# Variants of a minibinder against a stress-response A/B barrel domain-containing protein

The target is a stress-response A/B barrel domain-containing protein from Actinomycetes.

Target sequence: MTFHHVVAISWTRSIDDSNISAFAIALDQLSAECTELLHAYAHGRDISSRDVSSDYGISAAFHDPTGYAEYDVHPAHIRAKELLSKFAAKYTVVQFEA

Starting binder sequence: GSVEELDRRILALIFEAMRRLEAGAPPEETYQLIAAEAKAQGITALDFLQFVQRNEHKMSPDELAAVAKTAVKIMRAIEQ

Modelled complex:
Amino acid sequence: MTFHHVVAISWTRSIDDSNISAFAIALDQLSAECTELLHAYAHGRDISSRDVSSDYGISAAFHDPTGYAEYDVHPAHIRAKELLSKFAAKYTVVQFEA
Amino acid sequence: GSVEELDRRILALIFEAMRRLEAGAPPEETYQLIAAEAKAQGITALDFLQFVQRNEHKMSPDELAAVAKTAVKIMRAIEQ
Repeated sequence: MTFHHVVAISWTRSIDDSNISAFAIALDQLSAECTELLHAYAHGRDISSRDVSSDYGISAAFHDPTGYAEYDVHPAHIRAKELLSKFAAKYTVVQFEA
Repeated sequence: GSVEELDRRILALIFEAMRRLEAGAPPEETYQLIAAEAKAQGITALDFLQFVQRNEHKMSPDELAAVAKTAVKIMRAIEQ
């Protein structure tokens, strides 16, 4: 069973490209430091531009729930969460096993 | 059991691990002991994760950090 963690993010009105780039870099570093916990880690800007669309997505697949739990408490995740708290107006999370 | 009963059992296991560690018990031996007890009760690693997520709003940042880190160690031991 793979543990999936999916996030959809909508930015604050004050967001700019440098903010988004800083967040993307933080996620790249986080995934690099958590390589052994992950089957896959992808993130990026929305390209669908629909009424239901968010602005940015994270799609993570962990080997097991413990892998997610280790990721969640990882020091690099603290930085990513700090940026998310500053840049997101809203975000939603879905987690499932498949 | 109910979610409330499951939460009580998981909390007791986490606090027992913390109590033993505070008393100087070896960490790996402690996590393995608590993991064995969790498994005997049919409690999975996913159950521990869901407990932390369900209750994170009820904890201060310091409490959450301690509980989550202890839970991760127990979860790792359950999966071994």

All structures and binding outcomes here are computed predictions, not measurements.

## Step 1: Leu46→Lys

Leu46, on helix 3 of the starting binder, rests against target Pro65. In the Leu46→Lys variant, predicted recognition of the target is poorer. The lysine forms a salt bridge with target Glu97 but leaves Pro65, while binder Met75 and Glu79 lose their packing against target Pro65 and Asp64, respectively. The charge pair apparently cannot repay that loss, and the starting design remains the current lead.

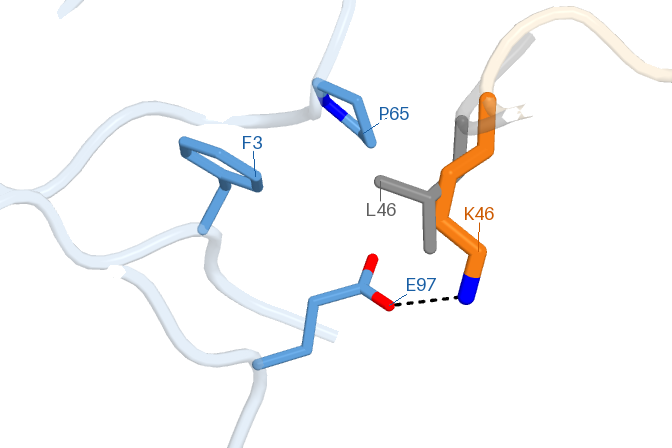
Leu46→Lys near target Phe3, Pro65 and Glu97, with the old side chain gray, the new one orange and target residues blue. These views use one predicted model apiece and draw its polar contacts as dashes; only those that persist from model to model count as bonds in the text.

## Step 2: Val72→Arg + Glu79→Leu

On binder helix 4, Val72 touches target Ala69 and Glu70, while Glu79 hydrogen-bonds to target Thr66 and lies against the like-charged Asp64. Once both swaps are introduced, the binder is predicted to bind more weakly. Arg72 adds target Val73, binder Leu46 gains target Phe3, and Leu79 still touches Asp64. The lost hydrogen bond may outweigh these gains, though neither swap is isolated. Both are dropped.

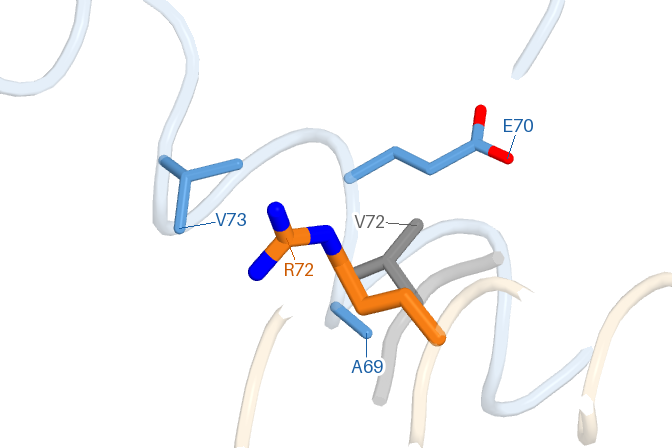
Val72→Arg beside target Ala69, Glu70 and Val73.

## Step 3: Ala45→Gly + Gln53→Lys

On binder helix 3, Ala45 grazes target Thr66 and Gln53 hydrogen-bonds to target Gln95. Owing to this pair, the modelled complex weakens greatly, and no reliable binding geometry emerges. Glycine may loosen the helix, and lysine cannot accept a hydrogen bond as glutamine can. Neither is kept.

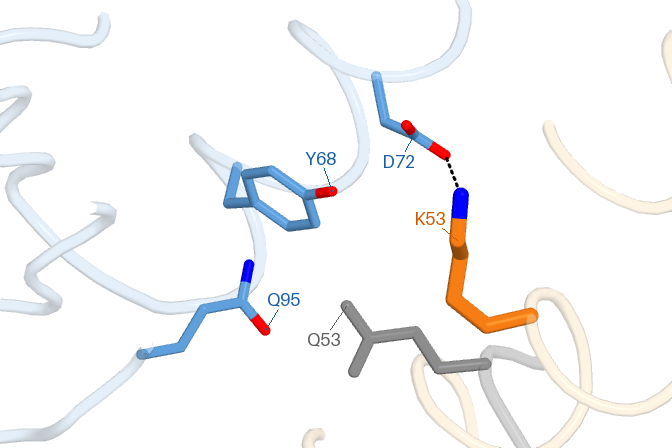
Gln53→Lys with target Tyr68, Asp72 and Gln95.

## Step 4: Gln53→Thr + Met75→Arg

Binder Gln53 bonds to target Gln95, and Met75, on helix 4, lies across target Pro65, Thr66 and Ala69. Upon these swaps, the complex is expected to form far less readily. The binder cannot be placed with confidence. Threonine may be too short to reach Gln95, and arginine brings charge to a largely nonpolar patch. The current lead stands.

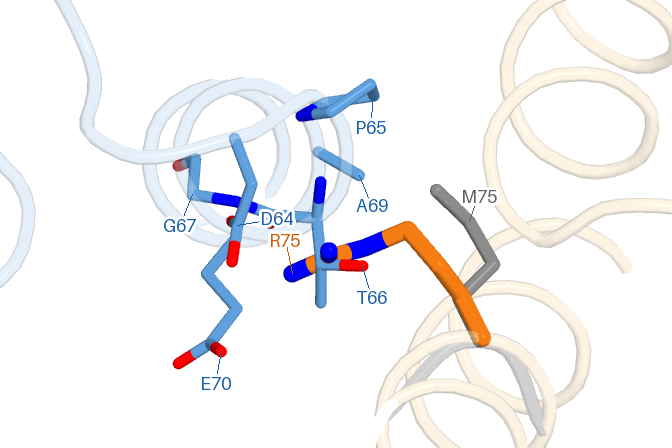
Met75→Arg, laid onto the earlier design's pose, near target Pro65, Thr66 and Ala69.

## Step 5: Ala45→Leu

Binder Ala45 only brushes target Thr66. In the Ala45→Leu variant, computed recognition is far poorer, with no dependable bound arrangement. There is probably too little room for leucine so close to the target, and alanine stays.

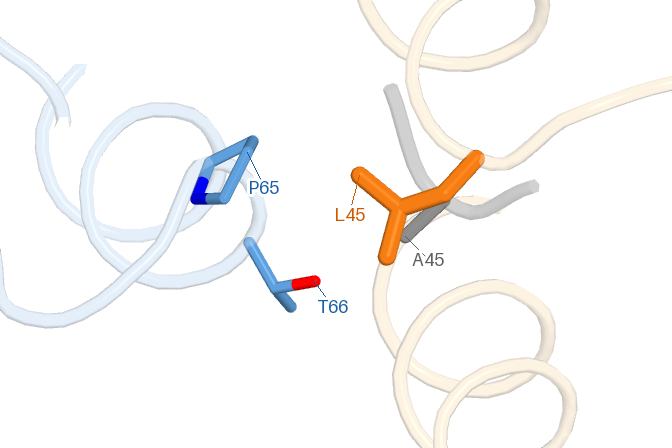
Ala45→Leu next to target Pro65 and Thr66.

## Step 6: Leu46→Arg + Met75→Tyr

Binder Leu46 and Met75 meet target Pro65 from different helices. Once arginine and tyrosine are introduced, predicted binding becomes much weaker, and the binder's position is uncertain. Added charge and a rigid ring could each disturb the fit around the proline. Both swaps are set aside.

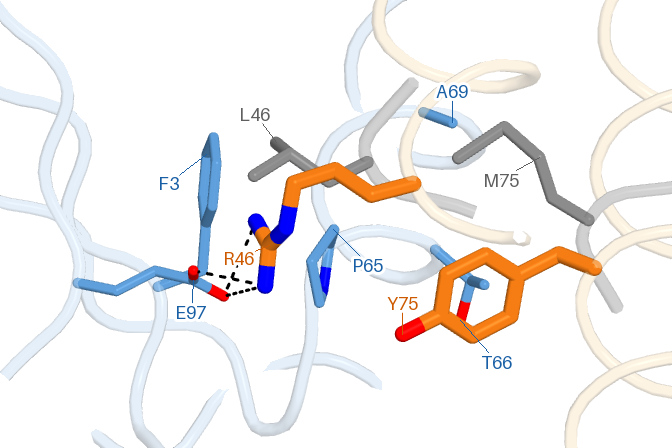
Met75→Tyr and Leu46→Arg with target Phe3, Pro65, Thr66, Ala69 and Glu97.

## Step 7: Gln53→Lys + Met75→Ser

Binder Gln53 pairs with target Gln95, while binder Met75 covers target Pro65, Thr66 and Ala69. Owing to these swaps, the predicted complex weakens sharply and yields no trustworthy contacts. Serine is likely too small to cover the patch, and lysine may be a poor substitute in the amide pairing. Neither carries forward.

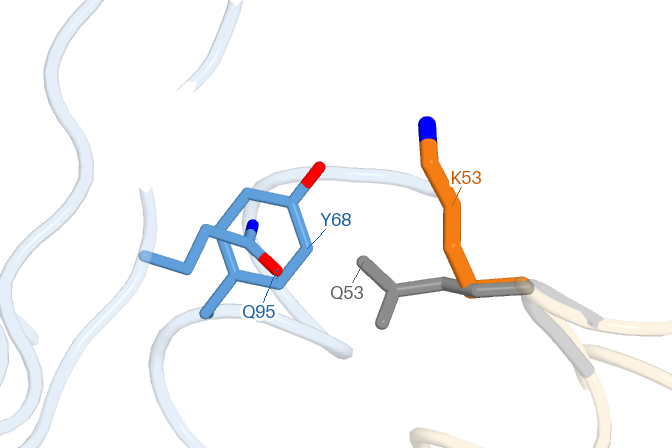
Gln53→Lys, overlaid on the earlier design's pose, near target Tyr68 and Gln95.

## Step 8: Leu46→Ile + Met75→Glu

Binder Leu46 and Met75 both give target Pro65 a nonpolar partner. Upon this double swap, the modelled complex forms far less readily, and its geometry is unresolved. Glutamate would put a negative charge near target Asp64, a plausible cost, although isoleucine's different branching may also matter. The current lead is unchanged.

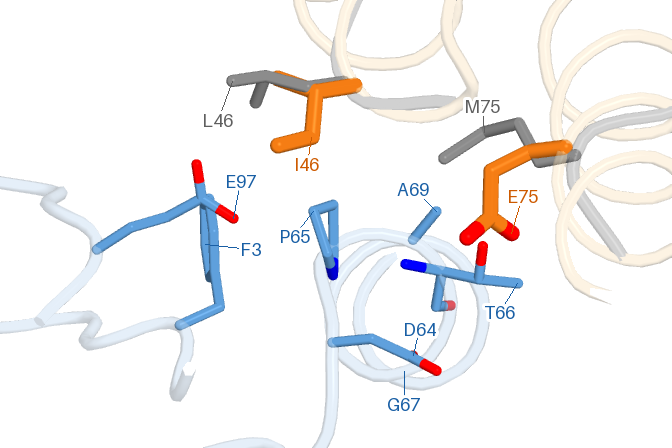
Met75→Glu and Leu46→Ile, laid onto the earlier design's pose, near target Phe3, Asp64, Pro65 and Thr66.

## Step 9: Gln32→Arg

Gln32, on binder helix 2, has no lasting contact with the target. In the Gln32→Arg variant, predicted recognition is about the same. Arginine finds no steady partner either, presumably because it lies outside the binding face. The current lead keeps glutamine.

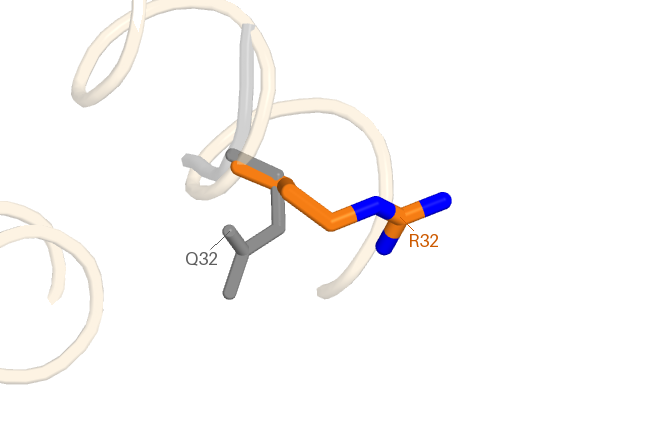
Gln32→Arg, with no target residue close enough to draw.

## Step 10: Met75→Leu

Binder Met75 spans target Pro65, Thr66 and Ala69. Once leucine is introduced, the design is predicted to be a far weaker binder, without a well-defined placement. This lone swap suggests that hydrophobicity is not enough, and that the patch needs methionine's long, flexible, unbranched shape. Methionine stays.

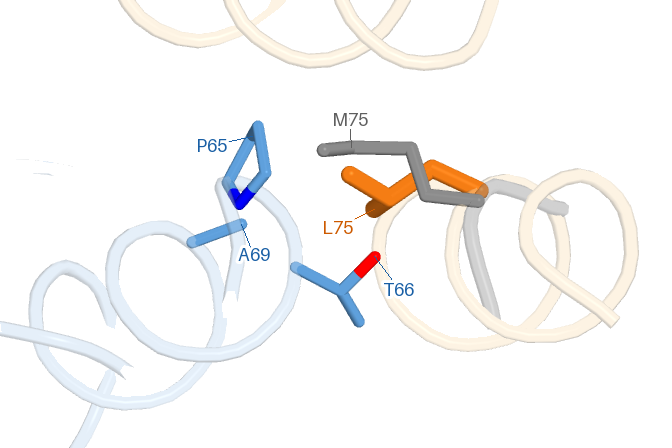
Met75→Leu beside target Pro65, Thr66 and Ala69.

## Step 11: Leu46→Arg + Met75→Ser

Binder Leu46 and Met75 share the contact with target Pro65. Owing to their replacement, the computed complex weakens severely, leaving no reliable structure to inspect. Taking both nonpolar side chains from the proline is a likely cause. The pair is discarded.

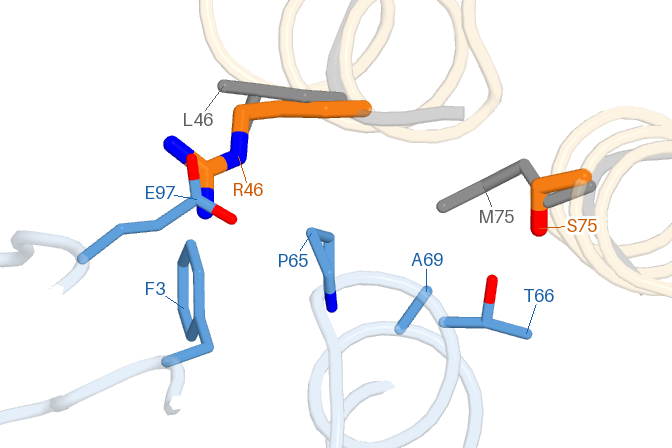
Met75→Ser and Leu46→Arg, overlaid on the earlier design's pose, near target Phe3, Pro65, Thr66 and Glu97.

## Step 12: Ala68→Lys

Ala68, on binder helix 4, makes only glancing contact with target Val73. Upon Ala68→Lys, the complex is predicted to form far more readily. Lysine makes a salt bridge with target Asp72 and lies against Val73. It seems to suit both neighbours, offering a charged tip to the acid and a hydrocarbon stem to the valine. This variant becomes the current lead.

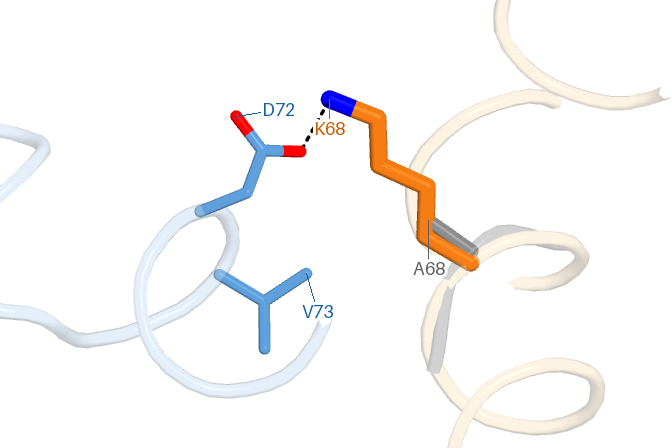
Ala68→Lys with target Asp72 and Val73.

## Step 13: Leu49→Tyr + Lys68→Ile

Leu49, on binder helix 3, nestles among target Phe3, Pro65 and Tyr68, while binder Lys68 engages target Asp72 and Val73. In this variant, modelled recognition is far poorer than in the current lead, and the binding mode is unclear. Isoleucine cannot make the salt bridge, and tyrosine may overfill the nonpolar site. Neither is adopted.

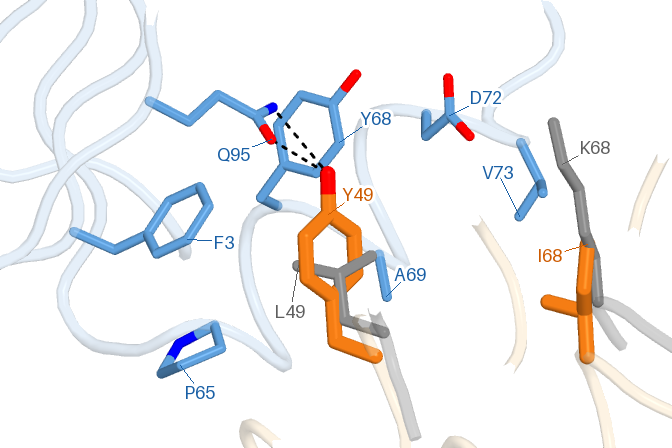
Leu49→Tyr and Lys68→Ile among target Phe3, Pro65, Tyr68, Asp72 and Val73.

## Step 14: Leu46→Val

Binder Leu46 leans on target Pro65. Once valine is introduced, expected binding becomes weaker. Val46 still touches the proline, but binder Leu49 no longer does. The shorter, β-branched side chain may shift how helix 3 sits, so the cost shows up at a neighbour. Leucine is retained.

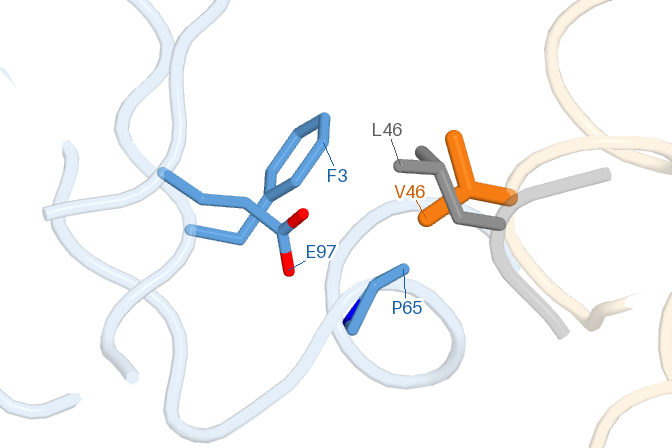
Leu46→Val near target Phe3, Pro65 and Glu97.

## Step 15: Leu49→Val + Lys68→Glu

Binder Leu49 contacts target Phe3, Pro65 and Tyr68, and binder Lys68 bridges to target Asp72. Owing to these swaps, the predicted complex weakens greatly. Glu68 still touches target Val73 but sets its negative charge beside Asp72. Val49 loses Phe3, which binder Leu46 picks up, and binder Met75 leaves Pro65. Repulsion and looser packing probably both contribute, and the current lead holds.

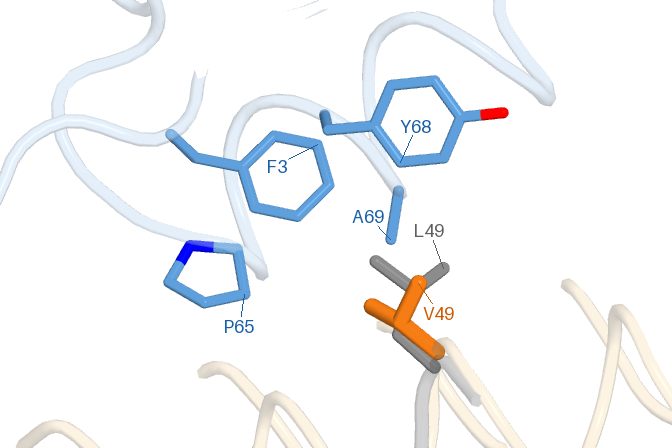
Leu49→Val with target Phe3, Pro65, Tyr68 and Ala69.

## Step 16: Phe48→Met + Ala65→Met

Neither Phe48 on binder helix 3 nor Ala65 on helix 4 touches the target consistently. Upon these swaps, the modelled complex forms more readily. Met65 reaches target Val73, as does binder Lys69, and binder Lys68 now also packs against target Asp72. Met48 makes no steady target contact. Fuller coverage of Val73 is a plausible reason, but an indirect effect of Met48 cannot be excluded. Both swaps join Lys68 in the current lead.

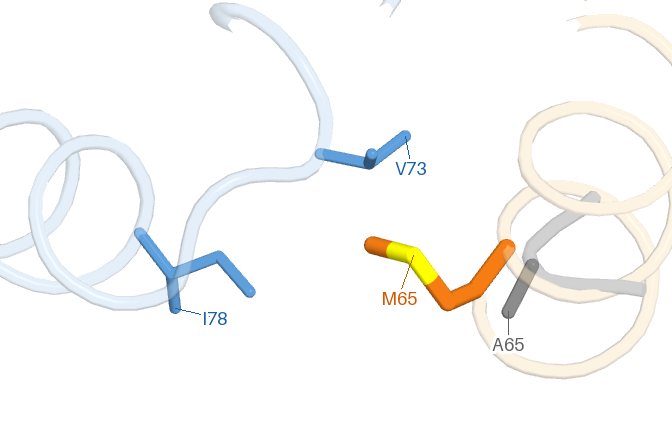
Ala65→Met beside target Val73 and Ile78.

## Step 17: Leu46→Met + Met75→His

Binder Leu46 touches target Pro65, and binder Met75 covers target Pro65, Thr66 and Ala69. In this variant, predicted recognition is far poorer. Met46 adds target Phe3 and Glu97, while His75 hydrogen-bonds to Thr66 but gives up Pro65 and Ala69. The lost nonpolar cover may outweigh the additions, though the swaps are not tested apart. Both are dropped.

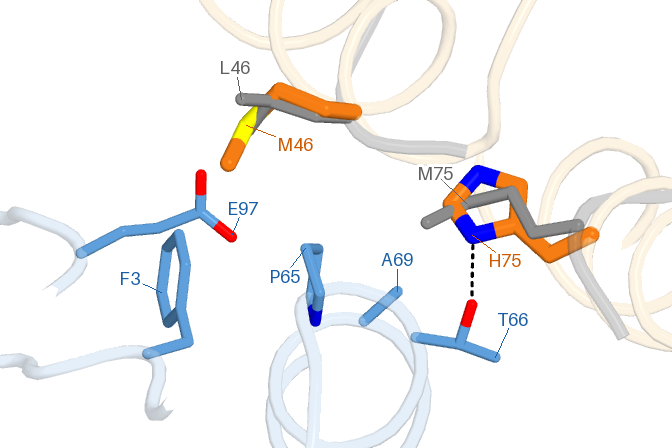
Leu46→Met and Met75→His with target Phe3, Pro65, Thr66, Ala69 and Glu97.

## Step 18: Gln53→Asn + Met75→Gln

Binder Gln53 hydrogen-bonds to target Gln95, and binder Met75 sits over target Pro65, Thr66 and Ala69. Once these swaps are introduced, computed binding becomes much weaker. Asn53 preserves the bond to Gln95, whereas Gln75, like histidine, bonds to Thr66 and loses Pro65 and Ala69. This points toward position 75 without isolating it. The current lead stands.

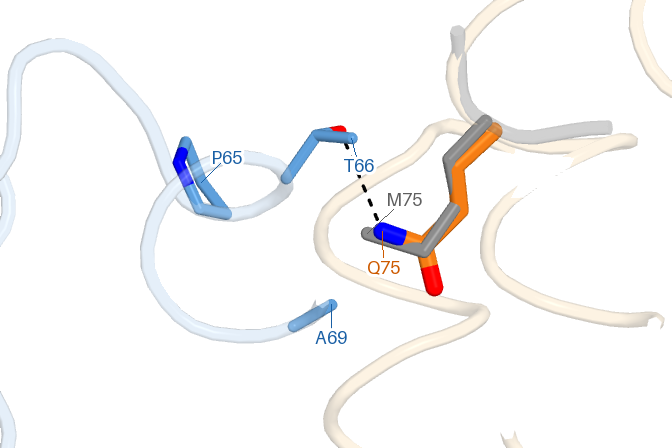
Met75→Gln near target Pro65, Thr66 and Ala69.

## Step 19: Met75→Arg

Binder Met75 rests on target Pro65, Thr66 and Ala69. Upon Met75→Arg, the complex is predicted to form far less readily, with no credible docked arrangement. Arginine is long and flexible, but its bulky, charged end probably fits this patch poorly. That alone could account for step 4, leaving the effect of Gln53→Thr unknown. The swap is not kept.

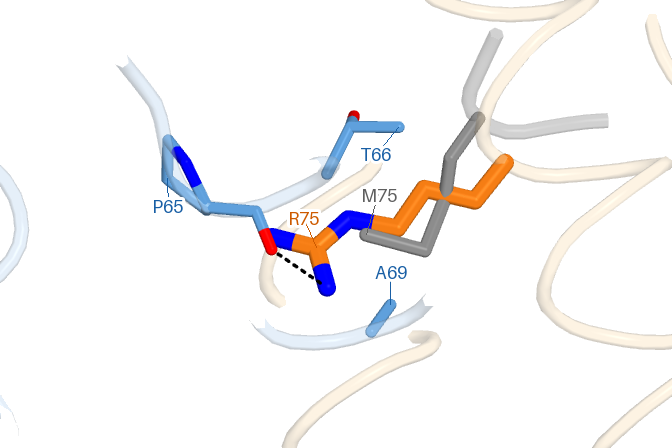
Met75→Arg against target Pro65, Thr66 and Ala69.

## Ala68→Lys + Phe48→Met + Ala65→Met and what the target wants

The best design overall is the step 16 variant. It is predicted to bind far better than the start, through a confidently modelled interface.

Final binder sequence: GSVEELDRRILALIFEAMRRLEAGAPPEETYQLIAAEAKAQGITALDMLQFVQRNEHKMSPDELMAVKKTAVKIMRAIEQ

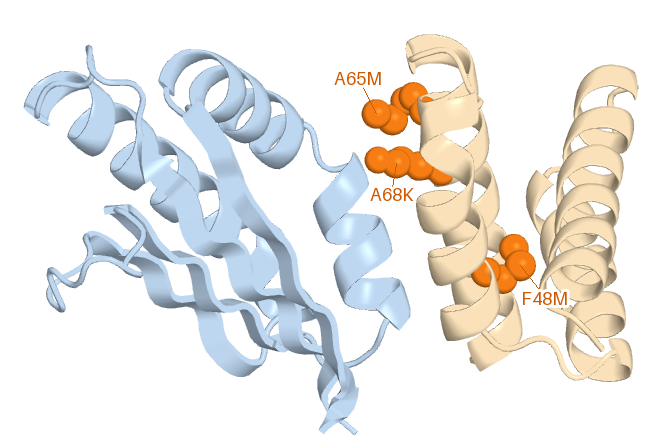
The whole final complex, with the target pale blue, the binder pale orange and side chains that differ from the start as orange spheres.

The predictions favor a closely fitted nonpolar centre, supplied by binder helices 3 and 4 around target Pro65. Binder Leu46 touches the proline, Leu49 also reaches target Phe3 and Tyr68, and Met75 extends over target Thr66 and Ala69. Every variant lacking Met75 fares far worse, even with leucine as the only swap. Position 46 prefers leucine to lysine or valine, while the case for Leu49 rests on paired swaps.

Beside this centre, the predictions favor a long, positively charged side chain at binder position 68, where lysine meets both target Asp72 and Val73. Further nonpolar cover of Val73 by binder Met65 also appears useful, though it is tested only alongside Met48. Polar contacts complete the interface: binder Gln53 with target Gln95, binder Arg76 with target Glu70, and binder Glu79 with target Thr66. Their individual worth is not established.

The predictions argue against bulk at binder position 45, charged or polar side chains at 46 and 75, and probably negative charge near target Asp72. They favor new salt bridges or hydrogen bonds only where the nonpolar packing around target Pro65 is preserved.